# Changing a minibinder against NAD(P)H-quinone oxidoreductase subunit N

The target is subunit N of the NAD(P)H-quinone oxidoreductase from Picosynechococcus sp. The site spans strands, loops and parts of helices, and mixes hydrophobic, polar and charged residues.

Target sequence: MALLTTGKSFIRTVEKSGAVAVYAPLEGGFEGRYVRRLRCSGYSVVNLTARGLGDVAAYLTQYHGIRPPHLGKKDIAGSGAAVGLRYYVPGIASYQLENLPQKSKGIILWIIEGFVLSRQEQEYLVSLTQDNPQIKVVVEMGGDRQFSFKPLADLLV

Starting binder, 87 residues: HDDEVDVEVTVDLDKVSSENYVEYEGKTVYAVEHTDDDGDVYDVFILRMESGRFMTFVIDRRTGKLLPVGKFKEDGNVVTIRFRKRQ

Here is the predicted structure of the unmutated complex.
């Protein structure tokens, strides 16, 4: 009974605020339950870490021209040689949106280790959800004895 | 409960051979092939950006799908990433 009430409040807060900060016990289990609830509510959940993203904005929404050493060279023009092949990787949020099922409500970017995000990166994530209604964000900010959550924007006073 | 499993890749960047990395536009791109226990093959790109921060991409070779990286850890030039695949 109380767990269902908490889950309903969490989903409502994600949907209303767009970006939610979460504090949860380190023992685990809460992520799996709330990820499942979000999926059952009609969202695709994208699990990310705040580490190893480089610039968060670029990683989530920009194309990246990558020149990998081993993928070879393919584009040799008839009258001139190609300079080299770039492999273009879309931003992960843009990619997931382009591959959504027709009836999906959108994507949830579930980001662990959110404590490494700068204030500017947190502000970006809030803006991202405001500018893109199909993108929601859940950020794990740290451990706590009990699961708790609040809008991410509340941390940006 | 059984929908997704973790795949973990650890790369010592100092041991990546010269044909498997390139420097351009102020960044270093490492390309690593990983085969998991089920025989699934991944192309893993680890970019050391000009800022010193890392950006990582994982592509499932069979499907061409871009997989999100769910965990990242660095210890000097040893990089560990974790991503999920659906069973």
């Amino acid at each position: 009974m109380a767990l269902l009430t908490t889950g309903k409040s969490f989903i409502r807060t994600v949907e209303k605020s767009g970006a939610v900060a979460v504090y949860a016990p380190l023992e685990g289990g809460f992520e799996g339950r709330y990820v499942r609830r979000l999926r059952c509510s009609g969202y695709s959940v994208v699990n990310l870490t705040a580490r190893g993203l480089g610039d968060v904005a670029a990683y989530l929404t920009q194309y990246h021209g990558i020149r990998p050493p081993h993928l070879g060279k393919k584009d040799i023009a008839g009258s001139g040689a190609a300079v080299g092949l770039r492999y273009y990787v879309p931003g992960i949020a843009s990619y997931q949106l382009e591959n959504l099922p027709q009836k999906s409500k959108g994507i949830i970017l579930w980001i662990i280790e959110g404590f490494v995000l700068s204030r500017q990166e947190q502000e970006y994530l809030v803006s991202l959800t405001q500018d893109n209604p199909q993108i929601k964000v859940v950020v794990e900010m740290g451990g706590d004895r009990q699961f708790s959550f609040k809008p991410l924007a509340d941390l940006l006073v | 409960h059984d929908d997704e499993v973790d795949v973990e890749v650890t790369v010592d960047l100092d041991k990546v051979s010269s044909e498997n990395y390139v420097e351009y536009e102020g960044k270093t791109v490492y390309a690593v092939e990983h085969t998991d226990d089920d025989g699934d093959v991944y192309d893993v790109f680890i970019l050391r950006m000009e800022s010193g921060r890392f950006m990582t991409f994982v592509i499932d070779r069979r499907t061409g799908k871009l997989l999100p990286v769910g965990k990242f850890k660095e210890d000097g030039n040893v990089v560990t990433i974790r991503f999920r695949k659906r069973q």

All structures and outcomes here are computed predictions, untested by experiment. Each candidate is made from the best design so far, the incumbent, and compared with it. Changes are always in the binder.

## Lys65Glu

Problem: Gain, loss or no change in predicted binding from Lys65Glu?

Solution: Gain. The loop lysine only grazes target Tyr95, whereas glutamate packs against it. Closer packing or removal of the positive charge may explain the benefit. This candidate becomes the incumbent.

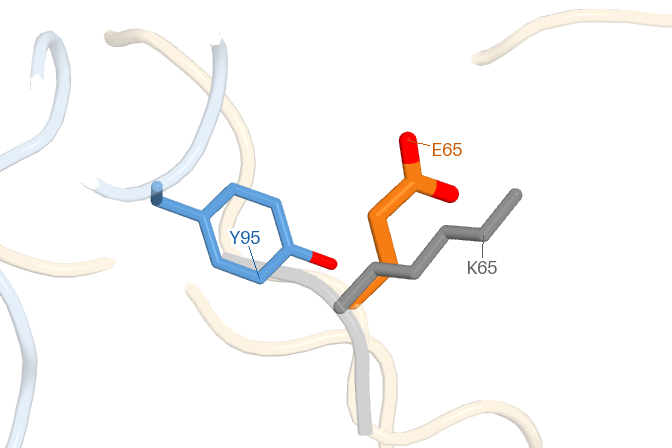
Lys65Glu beside target Tyr95, with the old side chain gray, the new one orange and target residues blue. Dashes in these pictures mark polar contacts in a single prediction; the discussion ignores those that don't recur across predictions.

## Gly70Tyr

Problem: After Gly70Tyr, does predicted binding go down?

Solution: No, it stays level. The strand glycine lightly touches target Asn47, Leu48, Thr49 and Ile112. Tyrosine rests on target Asn47 and hydrogen-bonds to Glu31, but binder Glu65 and Leu66 lose some packing, perhaps cancelling the benefit. The incumbent stays.

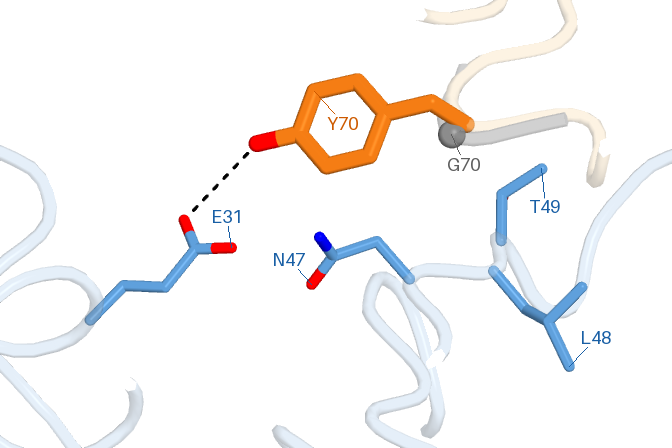
Gly70Tyr with target Glu31, Asn47, Leu48 and Thr49.

## Phe72Val

Problem: What is the likely effect of Phe72Val?

Solution: Likely a large loss in predicted binding. The strand phenylalanine lies against target Arg51 and Gly52; with valine, the binder cannot be placed reliably. A short, branched side chain probably cannot cover this loop as a flat ring does. Phe72 stays.

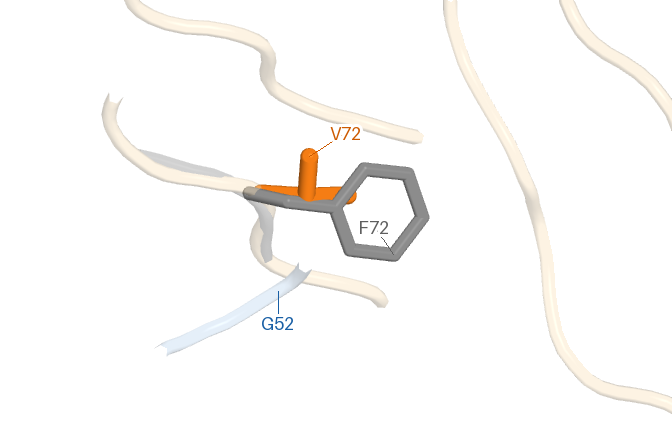
Phe72Val near target Gly52, with the old binder laid onto the new pose.

## Leu67Met

Problem: How does Leu67Met affect predicted binding strength?

Solution: It is essentially unaffected. Either loop residue merely brushes target Ile92, so exchanging these hydrophobic side chains seems to matter little. The change is dropped.

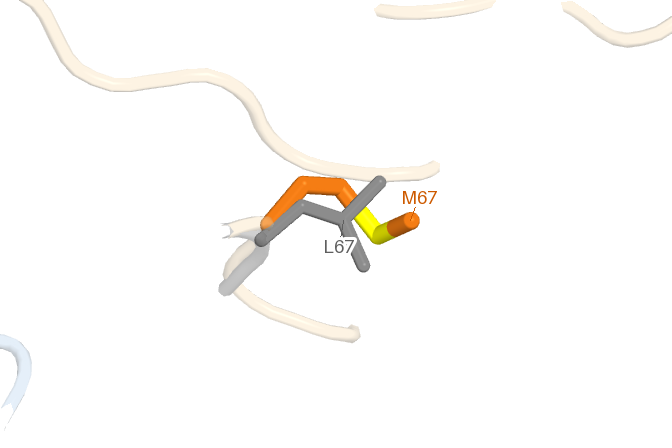
Leu67Met, with no target residue close enough to draw.

## Val22Tyr, Phe57Thr and Gly70Phe

Problem: Gain, loss or no change from Val22Tyr, Phe57Thr and Gly70Phe together?

Solution: No real change is predicted. Binder Tyr22 packs against target Arg67, which valine only grazes, and hydrogen-bonds to its backbone. Binder Phe70 replaces glycine's faint contacts with packing against target Phe30, Asn47, Leu48 and Ile112. Binder Thr57 trades the ring's contacts with target Tyr59, His64, Ile66 and Val89 for a hydrogen bond to His64. Gains and losses may balance, and none of the changes is kept.

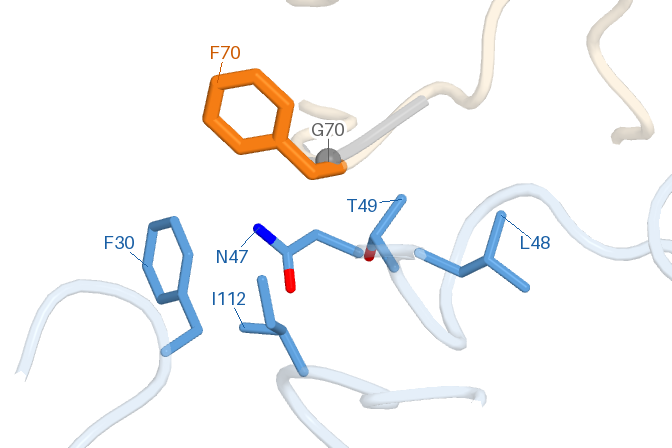
Gly70Phe with target Phe30, Asn47, Leu48, Thr49 and Ile112.

## Glu19Trp

Problem: Does predicted binding fall after Glu19Trp?

Solution: No, it holds level. The strand glutamate skims target Pro69 and His70, while tryptophan settles against Pro69. Aromatic rings suit proline, but losses elsewhere, including binder Glu25's salt bridge to target Arg86, may offset this. The incumbent stands.

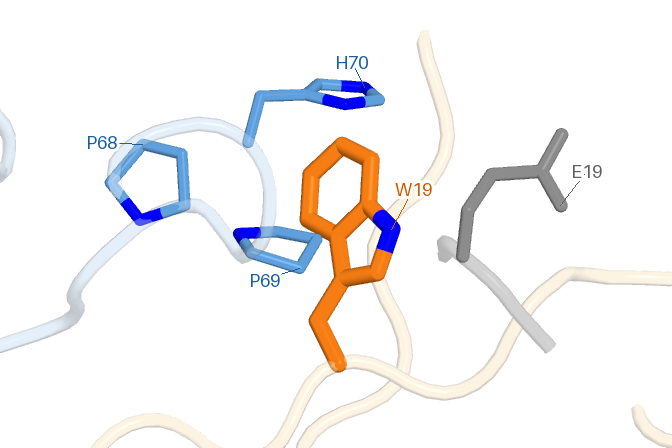
Glu19Trp with target Pro68, Pro69 and His70, the old binder overlaid on the new pose.

## Val32Thr, Met49Gln and Gly70Tyr

Problem: What is the likely effect of combining Val32Thr, Met49Gln and Gly70Tyr?

Solution: A large loss in binding is predicted. Among these strand residues, binder Val32, Thr32 and Met49 have no lasting target contact. The new glutamine meets target Gly54 and hydrogen-bonds to the Asp55 backbone, and the tyrosine packs against target Asn47 and Leu48. Binder Glu4 loses its salt bridge to target Arg39, but the contacts do not clearly explain the drop. Gly70Tyr alone is neutral, which points to the other changes or the combination. All are discarded.

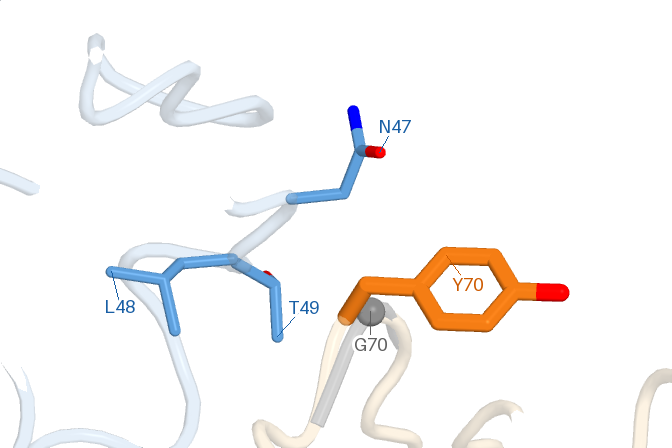
Gly70Tyr with target Asn47, Leu48 and Thr49.

## Tyr21Met, Glu25Leu and Met55Leu

Problem: What impact do Tyr21Met, Glu25Leu and Met55Leu have on predicted binding strength?

Solution: It decreases sharply, and no dependable pose emerges. In the incumbent, Tyr21 grazes target Pro69, Glu25 forms a salt bridge with target Arg86, and Met55 nestles against target Leu53, Gly54, Tyr59 and His64. Losing the charge or methionine's flexible reach could hurt, but the effects cannot be separated. The incumbent stays.

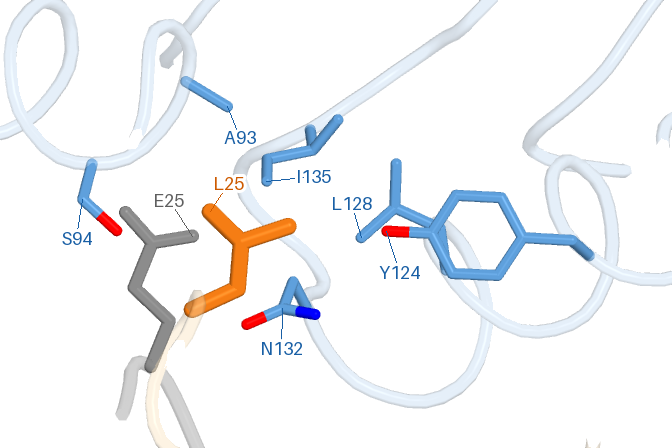
Glu25Leu with target Ala93, Ser94, Tyr124, Leu128, Asn132 and Ile135, the old binder overlaid on the new pose.

## Val29Tyr

Problem: Gain, loss or no change in predicted binding from Val29Tyr?

Solution: No real change. Tyrosine reaches from its strand to pack against target Ile66 and Arg67, which valine hardly meets. The lost salt bridge from binder Glu25 to target Arg86 may help cancel this. Val29 is retained.

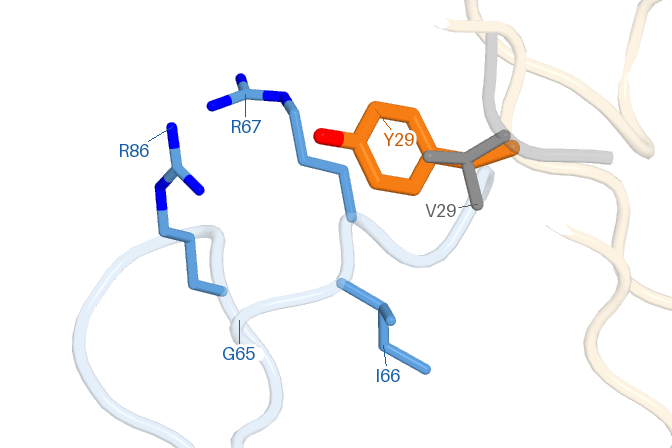
Val29Tyr with target Gly65, Ile66, Arg67 and Arg86.

## His1Glu

Problem: After His1Glu, does predicted binding go down?

Solution: No, it stays level. Neither residue at the binder's tip holds a steady target contact, so the new charge presumably has no partner. The change is not kept.

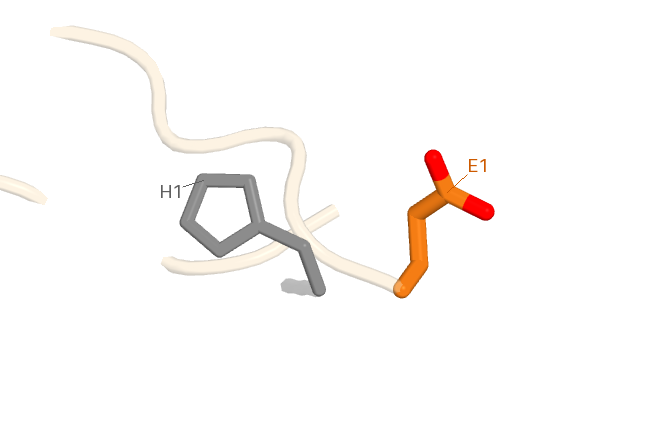
His1Glu, with the old binder laid onto the new pose and no target residue near enough to draw.

## Tyr21Asp, Val22Ser and Phe54Tyr

Problem: What is the likely effect of Tyr21Asp, Val22Ser and Phe54Tyr together?

Solution: Likely a gain in predicted binding. Binder position 21 exchanges a glancing contact with target Pro69 for a salt bridge to target Arg86. Binder Glu23 also pairs with that arginine as Glu25 lets go. Serine loses valine's faint contact with target Arg67, and binder position 54 keeps its backbone hydrogen bond to target Gly54. Better charge pairing is a plausible cause, though no change is tested alone. All three enter the incumbent.

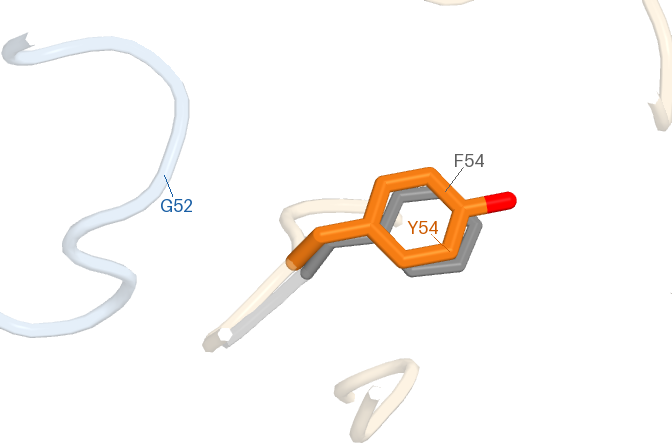
Phe54Tyr beside target Gly52.

## Pro68Leu

Problem: How does the binder change Pro68Leu affect predicted binding strength?

Solution: It decreases greatly. The loop proline rests on target Val46, and leucine also reaches target Leu48 and Ile92. However, neighbouring binder Val69 loses its backbone hydrogen bond to target Thr49. Proline's rigid ring may hold the loop in shape for that pairing, and it stays in the incumbent.

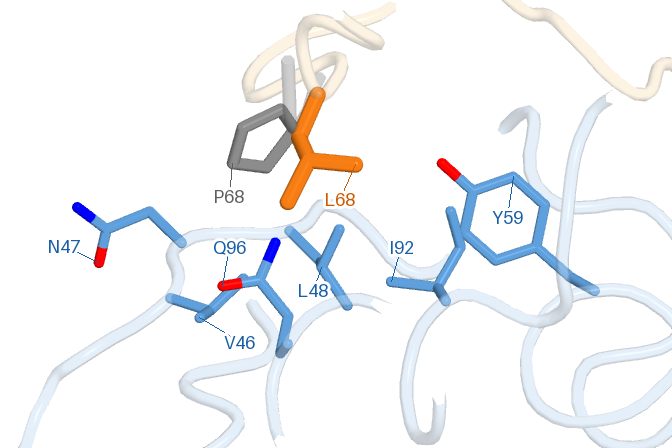
Pro68Leu with target Val46, Asn47, Leu48, Tyr59, Ile92 and Gln96.

## Gly70Val

Problem: Gain, loss or no change in predicted binding from Gly70Val?

Solution: Gain. Valine packs against target Asn47, which glycine scarcely touches, and binder Arg84 gains packing and a hydrogen bond there too. Valine favors strands and may fit with less disturbance than tyrosine, which reaches the same asparagine without benefit. The change is carried forward.

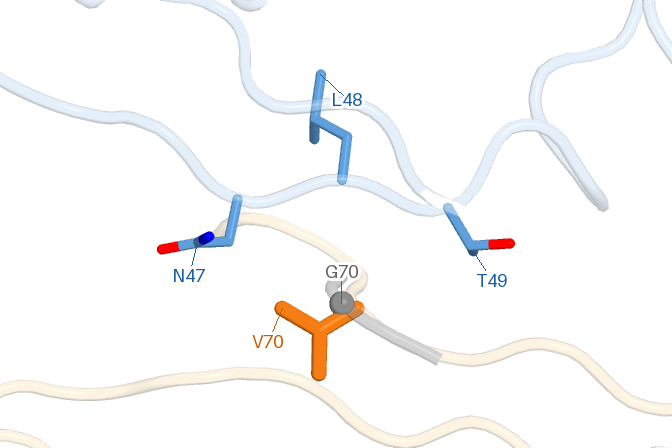
Gly70Val with target Asn47, Leu48 and Thr49.

## Lys71Leu

Problem: Does predicted binding fall after Lys71Leu?

Solution: No, it remains about level. Both strand residues only skim target Thr49, so leucine probably finds little surface to bury. The incumbent keeps lysine.

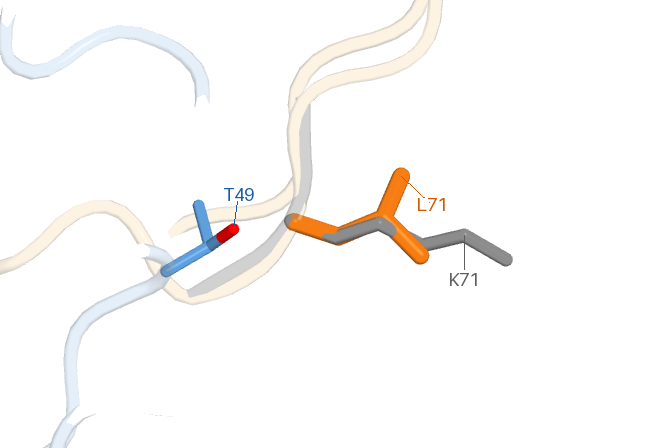
Lys71Leu beside target Thr49.

## Glu65Leu

Problem: What is the likely effect of Glu65Leu?

Solution: Likely no real change in predicted binding. Leucine keeps glutamate's contact with target Tyr95 and adds target Pro90, but the pose shifts and binder Asp21 loses its salt bridge to target Arg86. A negative charge thus seems unnecessary at position 65, though Glu65 stays.

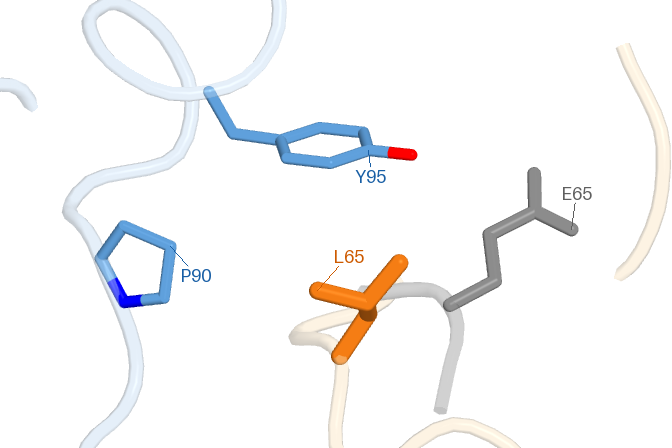
Glu65Leu with target Pro90 and Tyr95.

## Phe57Leu

Problem: What impact does Phe57Leu have on predicted binding strength?

Solution: It decreases. Leucine retains this strand position's contacts with target Tyr59, His64 and Ile66 but loses Val89, and the pose shifts. The larger ring probably fills this patch better; the earlier threonine may be compensated by its companion changes. Phe57 stays.

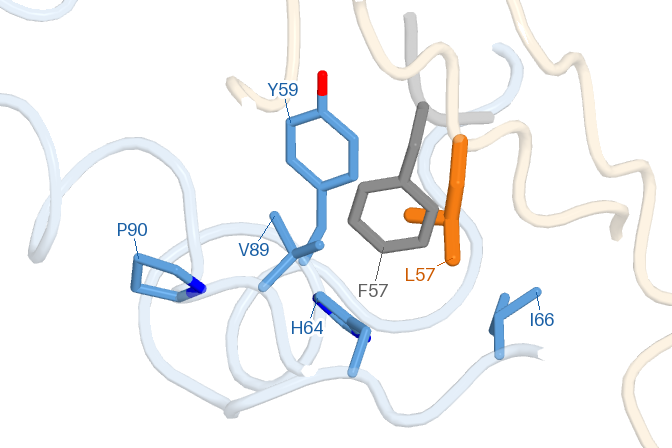
Phe57Leu with target Tyr59, His64, Ile66, Val89 and Pro90.

## What the target wants from a binder

The best design carries Tyr21Asp, Val22Ser, Phe54Tyr, Lys65Glu and Gly70Val. Its predicted binding is far better than that of the start, and its interface is modelled with confidence.

Final sequence: HDDEVDVEVTVDLDKVSSENDSEYEGKTVYAVEHTDDDGDVYDVFILRMESGRYMTFVIDRRTGELLPVVKFKEDGNVVTIRFRKRQ

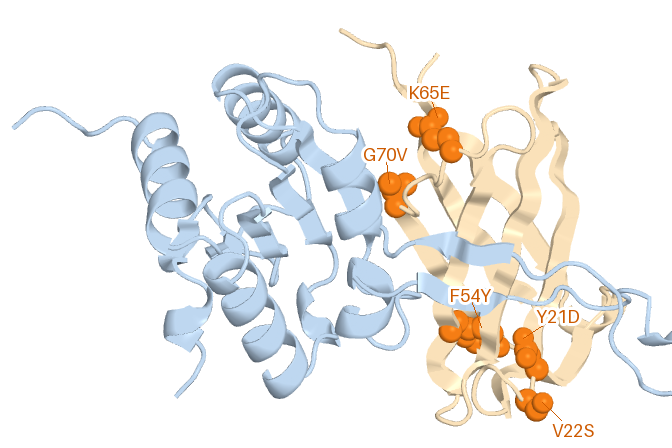
The final complex, with the target pale blue, the binder pale orange and side chains that differ from the start as orange spheres.

The predictions favor backbone pairing of binder residues 54, 56 and 69 with target Gly54, Gly52 and Thr49, respectively, supported by well-fitted side chains. They favor phenylalanine at binder position 57, against target Tyr59, His64, Ile66 and Val89, and at 72, over target Arg51 and Gly52. Proline is preferred at binder position 68. Binder Met55 also looks worth keeping, although it is changed only in combination.

Around this core, the predictions favor a compact valine at binder position 70 against target Asn47, and a side chain at 65, glutamate or leucine, that packs against target Tyr95. Acidic residues facing target Arg86 appear helpful, on evidence from grouped changes.

They argue against shrinking the binder's Phe57 or Phe72, or trading backbone pairing for extra hydrophobic contact. Larger aromatic residues at binder positions 19, 29 and 70 bring no net predicted gain, so each new contact needs weighing against those lost elsewhere.